# Substitutions in a minibinder against an abasic site processing protein

The target is an abasic site processing protein from the Terrabacteria group. Its binding site spans strands, loops and helices, mixing hydrophobic patches with many positively charged side chains.

Target sequence: MCGRFTITVTIDELLSRYLLESVPFRYIPRYNAAPGQMITSIIAHKGKNRIGQLKWGLVPSWAKDDKMGYKSINARAETLQEKPSFKKIIHNKRCVIPVDGFYEWKKTNGIKQPMRIQLKNNKLFSLAGLYDTWINADGEKLHSCTIITTEPNQLMSNIHDRMPVILNQEEEHQWLDHENYHFNTVMNLFKPYPSDKMKVYPVSNMVGNVNNDSPECIEEYTEPLLF

The binder is a 78-residue minibinder with three helices.

Starting sequence: DEDEEALEEEAYRLWNIVLDYLFDNDLYDGENEDPELLAEADRLYDEYAKVARKNPYLRGPAGRAYMDRVLNGEDDDQ

Co-folded model of the target and the binder:
Amino acid sequence: MCGRFTITVTIDELLSRYLLESVPFRYIPRYNAAPGQMITSIIAHKGKNRIGQLKWGLVPSWAKDDKMGYKSINARAETLQEKPSFKKIIHNKRCVIPVDGFYEWKKTNGIKQPMRIQLKNNKLFSLAGLYDTWINADGEKLHSCTIITTEPNQLMSNIHDRMPVILNQEEEHQWLDHENYHFNTVMNLFKPYPSDKMKVYPVSNMVGNVNNDSPECIEEYTEPLLF
Amino acid sequence: DEDEEALEEEAYRLWNIVLDYLFDNDLYDGENEDPELLAEADRLYDEYAKVARKNPYLRGPAGRAYMDRVLNGEDDDQ
């Protein structure tokens, strides 16, 4: 499950990276962003990036209630075109999720070790996402998103059997251009990000608890020596 | 308010239980449709939801109106 990430950058870094004029909501750095939370999201409209917050866990517009949201934390790139929740929205409801790292748990002999993954040369990067709008019985809208996953690259294959789809700036532009949906172009964006441009390090088990959201979450964990 | 803090801590605890169940049973990406596992996930979520009704960012009429404009491409609120 690609189900935890960090976005610890400043507002100025966020504005610069995505060519934004302002952030019209209270932006707080996140050291342990988790499903069910409102997460910072980018869409493009008429070639201009727009920033907002979406609930992580996609509730399709046709759902009878909002419980599908917690079951749609990720969407597999391989089956997007087949799933009722995703097959229509891939055409025109694409977003990106800004992050500066994400967590995955490496399972070794029944022990789960949380690992933080970053890019070597880019602090801030984009995860591919989809969004939808659901309307409850009272007419209130819920705007929600899912993060697209793909097969792991060689680095990630030692940690988990999935990784998020990571987009560079050119790929991000193609992804966010909702007026130009070309199946082959979009599907080529779902390739795993190159292993040699990524780095990984262990972090404290404290990240397992979603209540822990502090700078300590991203500190490298080293096992103490027995002396 | 201490009562609000206690409810928030309980909401986090219950949400961690939901997330652990989803992860352990592969229920987070729509691929596993086992009805017994989904029913248990729903039960765990319902316990969480009783406590957690109070606080996402961009809640309220103004926040929802802003997101409607962002997502639908409606530029003119001025």

All structures and outcomes here are model predictions, not experimental results. Each mutant is made from, and compared with, the current lead, meaning the best design so far, initially the starting sequence.

## D68E

Binder D68, in helix 3, lies against target K141, forms a salt bridge with it and hydrogen-bonds to target H143. The change seems to do nothing for predicted binding. Glutamate loses the H143 bond but keeps the salt bridge, suggesting that charge matters more here than length. The current lead keeps D68.

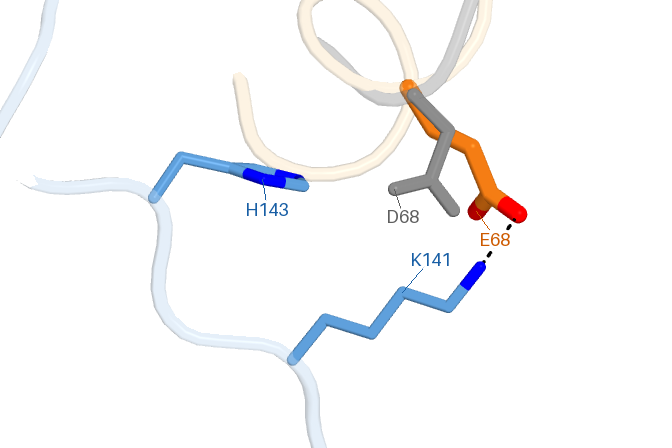
D68E beside target K141 and H143, with the old side chain gray, the new one orange and target residues blue. Dashes in these pictures mark polar contacts in a single prediction; the text goes by what most predictions agree on, which may be fewer bonds.

## L71M

Binder L71, in helix 3, nestles among target I43, Y131 and H143. Introducing methionine leaves predicted affinity about the same. M71 trades target I43 for L54, while binder Y66, M67 and D68 lose some contacts. The flexible chain apparently offers an alternative fit without a net gain, and L71 stays.

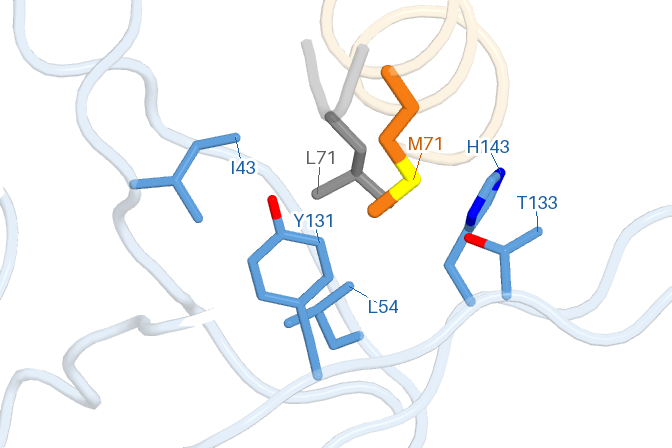
L71M among target I43, L54, Y131, T133 and H143.

## E31Q

Binder loop residue E31 touches target R76, hydrogen-bonds to T79 and forms a salt bridge with K83. Grafting E31Q onto the current lead leaves its modelled grip essentially unchanged. Glutamine retains only the R76 contact, so the lost interactions probably contribute little, as is common when water competes for polar groups. E31 stays.

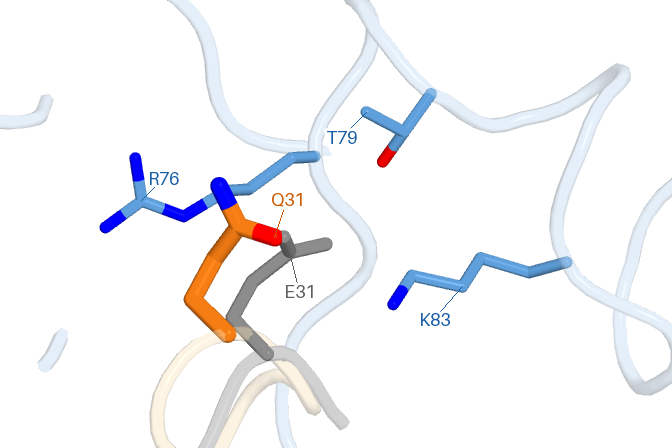
E31Q with target R76, T79 and K83.

## Y28F

Binder loop residue Y28 rests against target M1, I73 and N74. Its side chain hydrogen-bonds to the M1 backbone, and its backbone pairs with those of I73 and N74. Carrying Y28F, the binder is expected to attach less firmly. The mutant cannot be placed reliably on the target. Phenylalanine lacks only the hydroxyl, so that group may help seat the loop. Y28 stays.

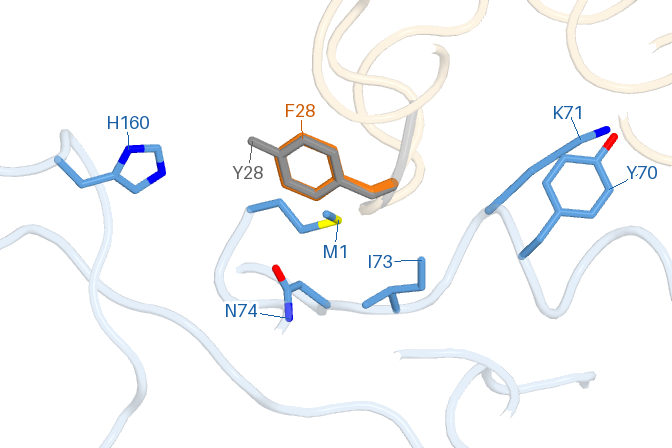
Y28F near target M1, I73, N74 and H160.

## P56E/P61S

Binder P56 lies in helix 2 and P61 in the following loop, neither in steady contact with the target. Together, the substitutions are predicted to stabilize the complex, and this mutant becomes the current lead. Neither new residue makes steady contact, although binder D68 now leans against target H143. The contacts do not really explain the gain. Removing prolines may relax the backbone, but neither substitution can be credited alone.

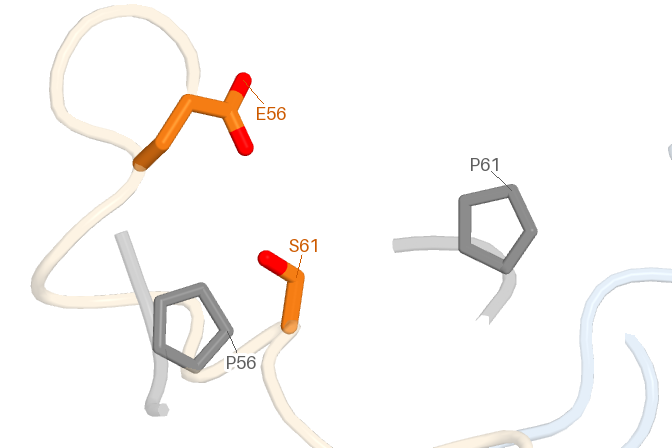
P56E/P61S, with the old binder laid onto the new pose and no target residue close enough to draw.

## D42F

Binder D42, in helix 2, hydrogen-bonds to target Y70 through both side chain and backbone, and forms a salt bridge with K71. With D42F, predicted affinity falls sharply, and no dependable bound arrangement emerges. Phenylalanine cannot replace the carboxylate's polar interactions, and its bulk may add crowding. D42 stays.

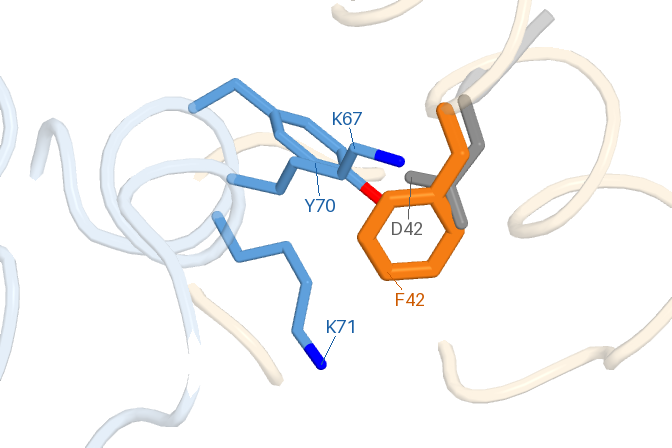
D42F beside target K67, Y70 and K71.

## A41Y

Binder A41, in helix 2, sits against target Y70. The change to tyrosine seems to hurt predicted binding. The mutant's placement is uncertain, but a likely explanation is that a methyl group leaves room for target Y70 where a large ring does not. A41 stays.

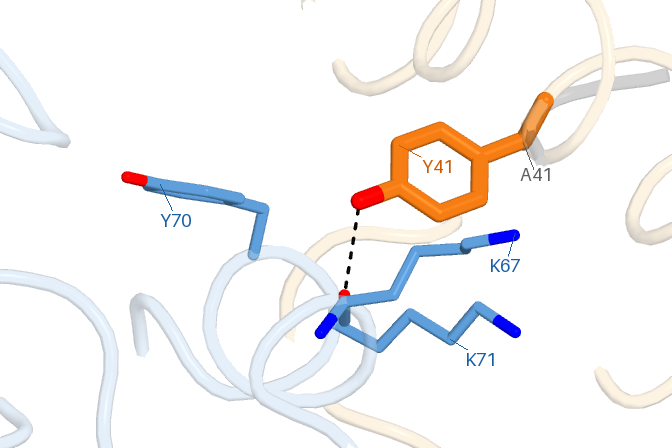
A41Y with target K67, Y70 and K71.

## L22F/N72D

Binder L22, in helix 1, contacts target Y70, while binder N72, in helix 3, only grazes target K141. Introduced together, these substitutions severely compromise computed affinity and leave the binding geometry unresolved. Crowding around Y70 is plausible, as is a cost from adding charge to an already acidic binder, but the effects cannot be separated. Neither substitution is kept.

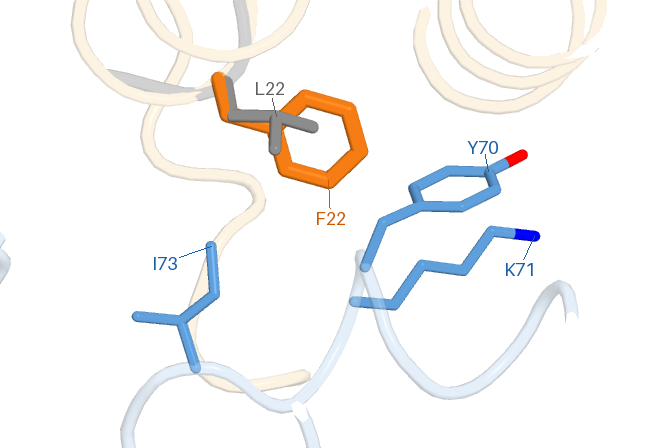
L22F near target Y70, K71 and I73.

## L27H/M67L

Binder loop residue L27 brushes target Y70 and K71. Binder M67, in helix 3, lies across target G52, Q53, L54 and H143. Grafting L27H/M67L onto the current lead greatly loosens its predicted grip, and no trustworthy placement results. Branched leucine may fit the strands less well than methionine, or histidine may disturb the loop. Either could be responsible, and both are dropped.

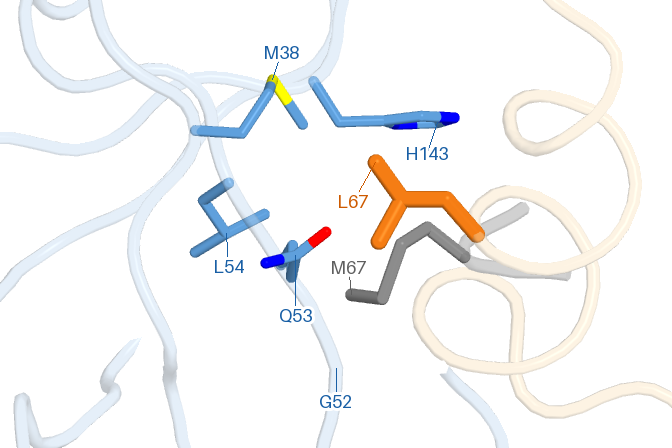
M67L among target M38, G52, Q53, L54 and H143.

## D68L

In the current lead, binder D68 touches target K141 and H143, with a salt bridge to the former and a backbone hydrogen bond to the latter. Carrying D68L, the binder is predicted to attach far less firmly. Its contacts cannot be assigned reliably. Since glutamate is tolerated, the likely cost is placing a nonpolar group beside the lysine. D68 stays.

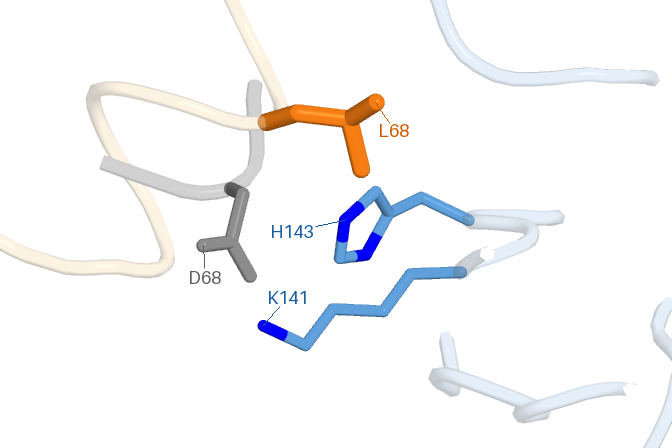
D68L beside target K141 and H143.

## D68H

This mutant puts histidine in place of the same binder aspartate, which contacts target K141 and H143. The computed outcome is a less stable complex. H68 hydrogen-bonds to K141 without a salt bridge, and binder Y57 gains contact with target M38. Across the variants at this position, an acid appears best, a neutral polar group poorer and a hydrocarbon poorest. D68 stays.

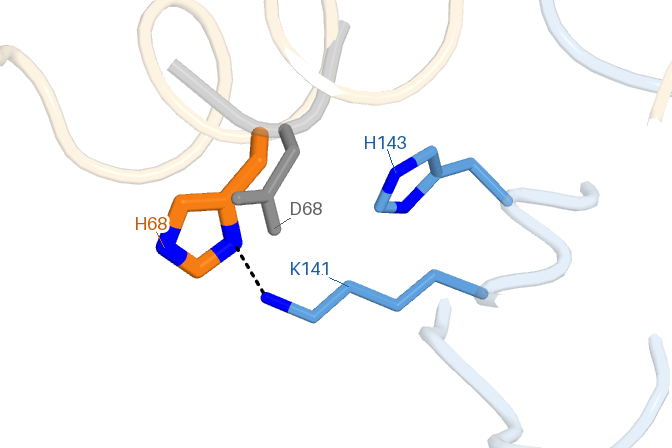
D68H with target K141 and H143.

## W15Q

Binder W15, in helix 1, hydrogen-bonds to the backbone of target P35 and touches P35, G36 and Y70. With W15Q, affinity is expected to increase, and the mutant becomes the current lead.

Glutamine preserves the hydrogen bond and meets target V210. Elsewhere, binder Y45 reaches target D66, and binder D68 no longer lies closely against target K141. Position 15 may need a hydrogen-bond donor more than a large ring, and an amide supplies one in less space.

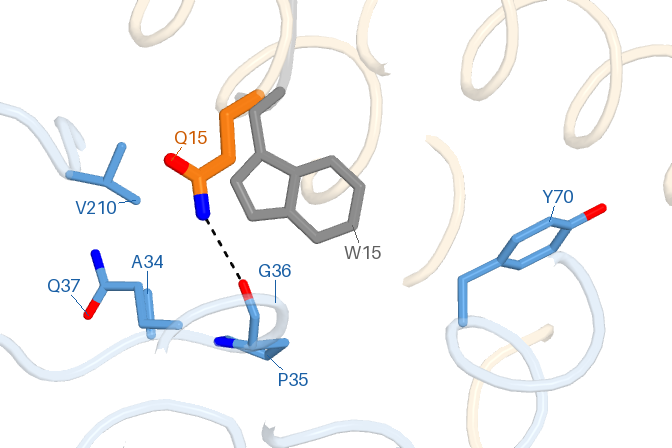
W15Q near target P35, G36, Y70 and V210.

## L38M

Binder L38, in helix 2, leans on target K71. The L38M change seems to make no difference to modelled binding. Methionine keeps the contact, suggesting that either hydrophobic chain can cover the lysine's hydrocarbon stem. L38 stays.

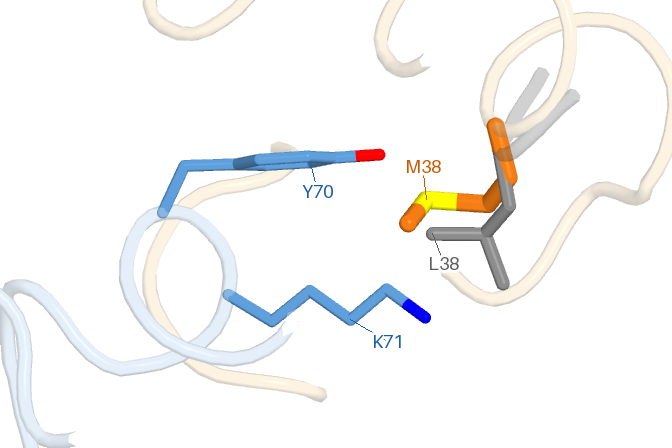
L38M beside target Y70 and K71.

## Y12R

Binder Y12, in helix 1, lies against target V210 and N211. When arginine is introduced, predicted affinity is roughly conserved. R12 touches only N211, so neither the aromatic ring nor its contact with V210 appears essential. Y12 stays.

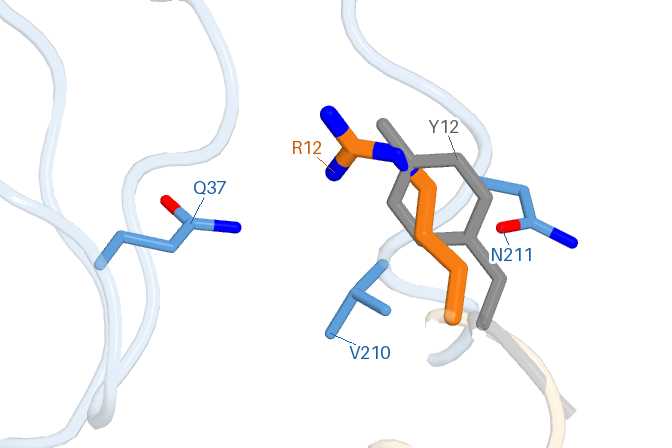
Y12R with target Q37, V210 and N211.

## R64Y

Binder R64, in helix 3, hydrogen-bonds to the backbone of target K141. Grafting on R64Y improves the predicted grip, making this mutant the current lead.

Tyrosine settles against target M38, Q53 and H143 and hydrogen-bonds to the backbones of K141 and H143. Binder S61 and G63 gain hydrogen bonds to target Q53, and binder M67 reaches target S41. Meanwhile, binder Y45 loses target D66, and binder V70 loses target I43. The ring probably fills space over the strands while its hydroxyl satisfies backbone groups. Removing a positive charge near K141 may also help.

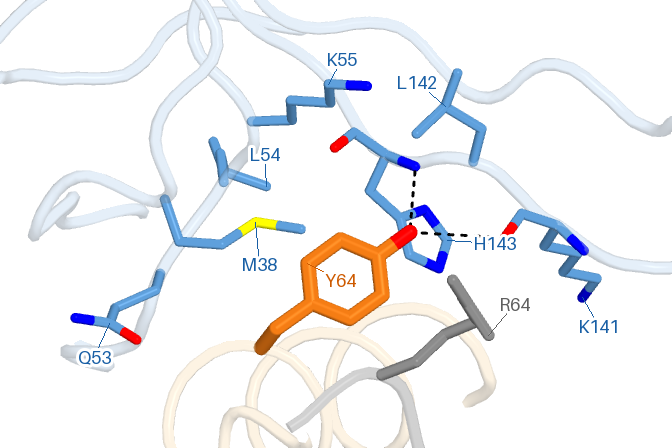
R64Y among target M38, Q53, K141 and H143, with the old binder laid onto the new pose.

## D46N

Binder D46, in helix 2, forms a salt bridge with target K67. Carrying D46N, the binder is expected to attach about as firmly. Asparagine hydrogen-bonds to K67 instead, which apparently suffices, even though binder Y45 loses contact with that lysine and binder D76 loses its salt bridge to target K46. D46 stays.

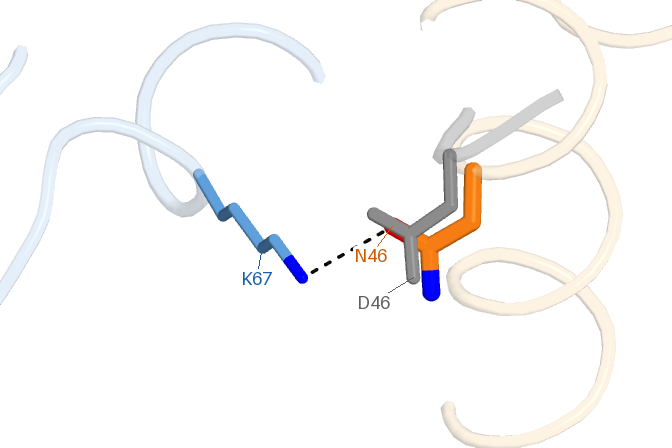
D46N beside target K67.

## D24P

Binder D24, in helix 1, forms a salt bridge with target K112. The predicted outcome of D24P is a strongly destabilized complex. Proline makes no lasting target contact, and the bridge between binder D42 and target K71 also disappears. Proline lacks the backbone hydrogen that helices use for bonding, so distortion may compound the loss of charge. D24 stays.

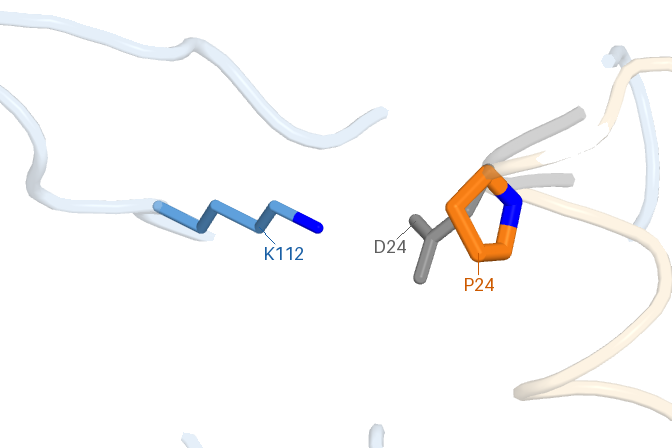
D24P beside target K112.

## The resulting design

The best design overall carries W15Q/P56E/P61S/R64Y and is predicted to bind far better than the starting sequence.

Final sequence: DEDEEALEEEAYRLQNIVLDYLFDNDLYDGENEDPELLAEADRLYDEYAKVARKNEYLRGSAGYAYMDRVLNGEDDDQ

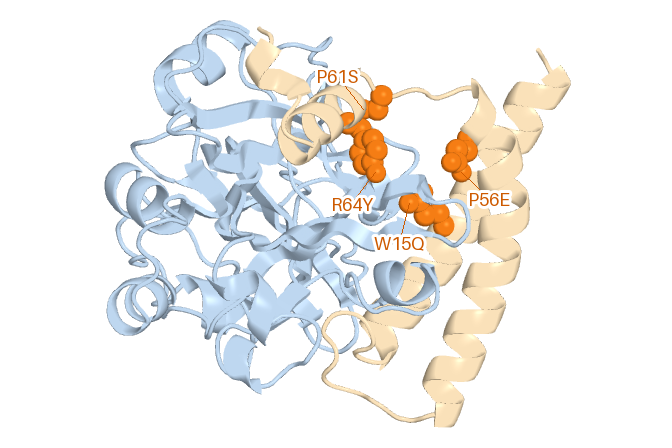
The whole final complex, with the target pale blue, the binder pale orange and side chains that differ from the start as orange spheres.

## What this target wants from a binder

Over the target's strands, the predictions favor tyrosine at binder position 64, combining ring contacts with hydrogen bonds to the target backbone, alongside hydrophobic residues at 67 and 71. They favor an acid at 68 where tested, although its salt bridge to target K141 is absent from the final model.

Around target Y70 and K71, the preferred binder has a small A41, an acidic D42 and an aliphatic L22, the last tested only in a paired substitution. Elsewhere on the binder, the predictions favor glutamine over tryptophan at 15, tyrosine over phenylalanine at 28, aspartate at 24 facing target K112, and E56 with S61 in place of prolines.

Binder positions 12, 31, 38, 46 and 71 tolerate the alternatives tried, so a visible contact is not necessarily an important one. The predictions argue against bulky rings at 41 and 42, uncharged replacements at 68, proline at 24, and the combinations L22F/N72D and L27H/M67L.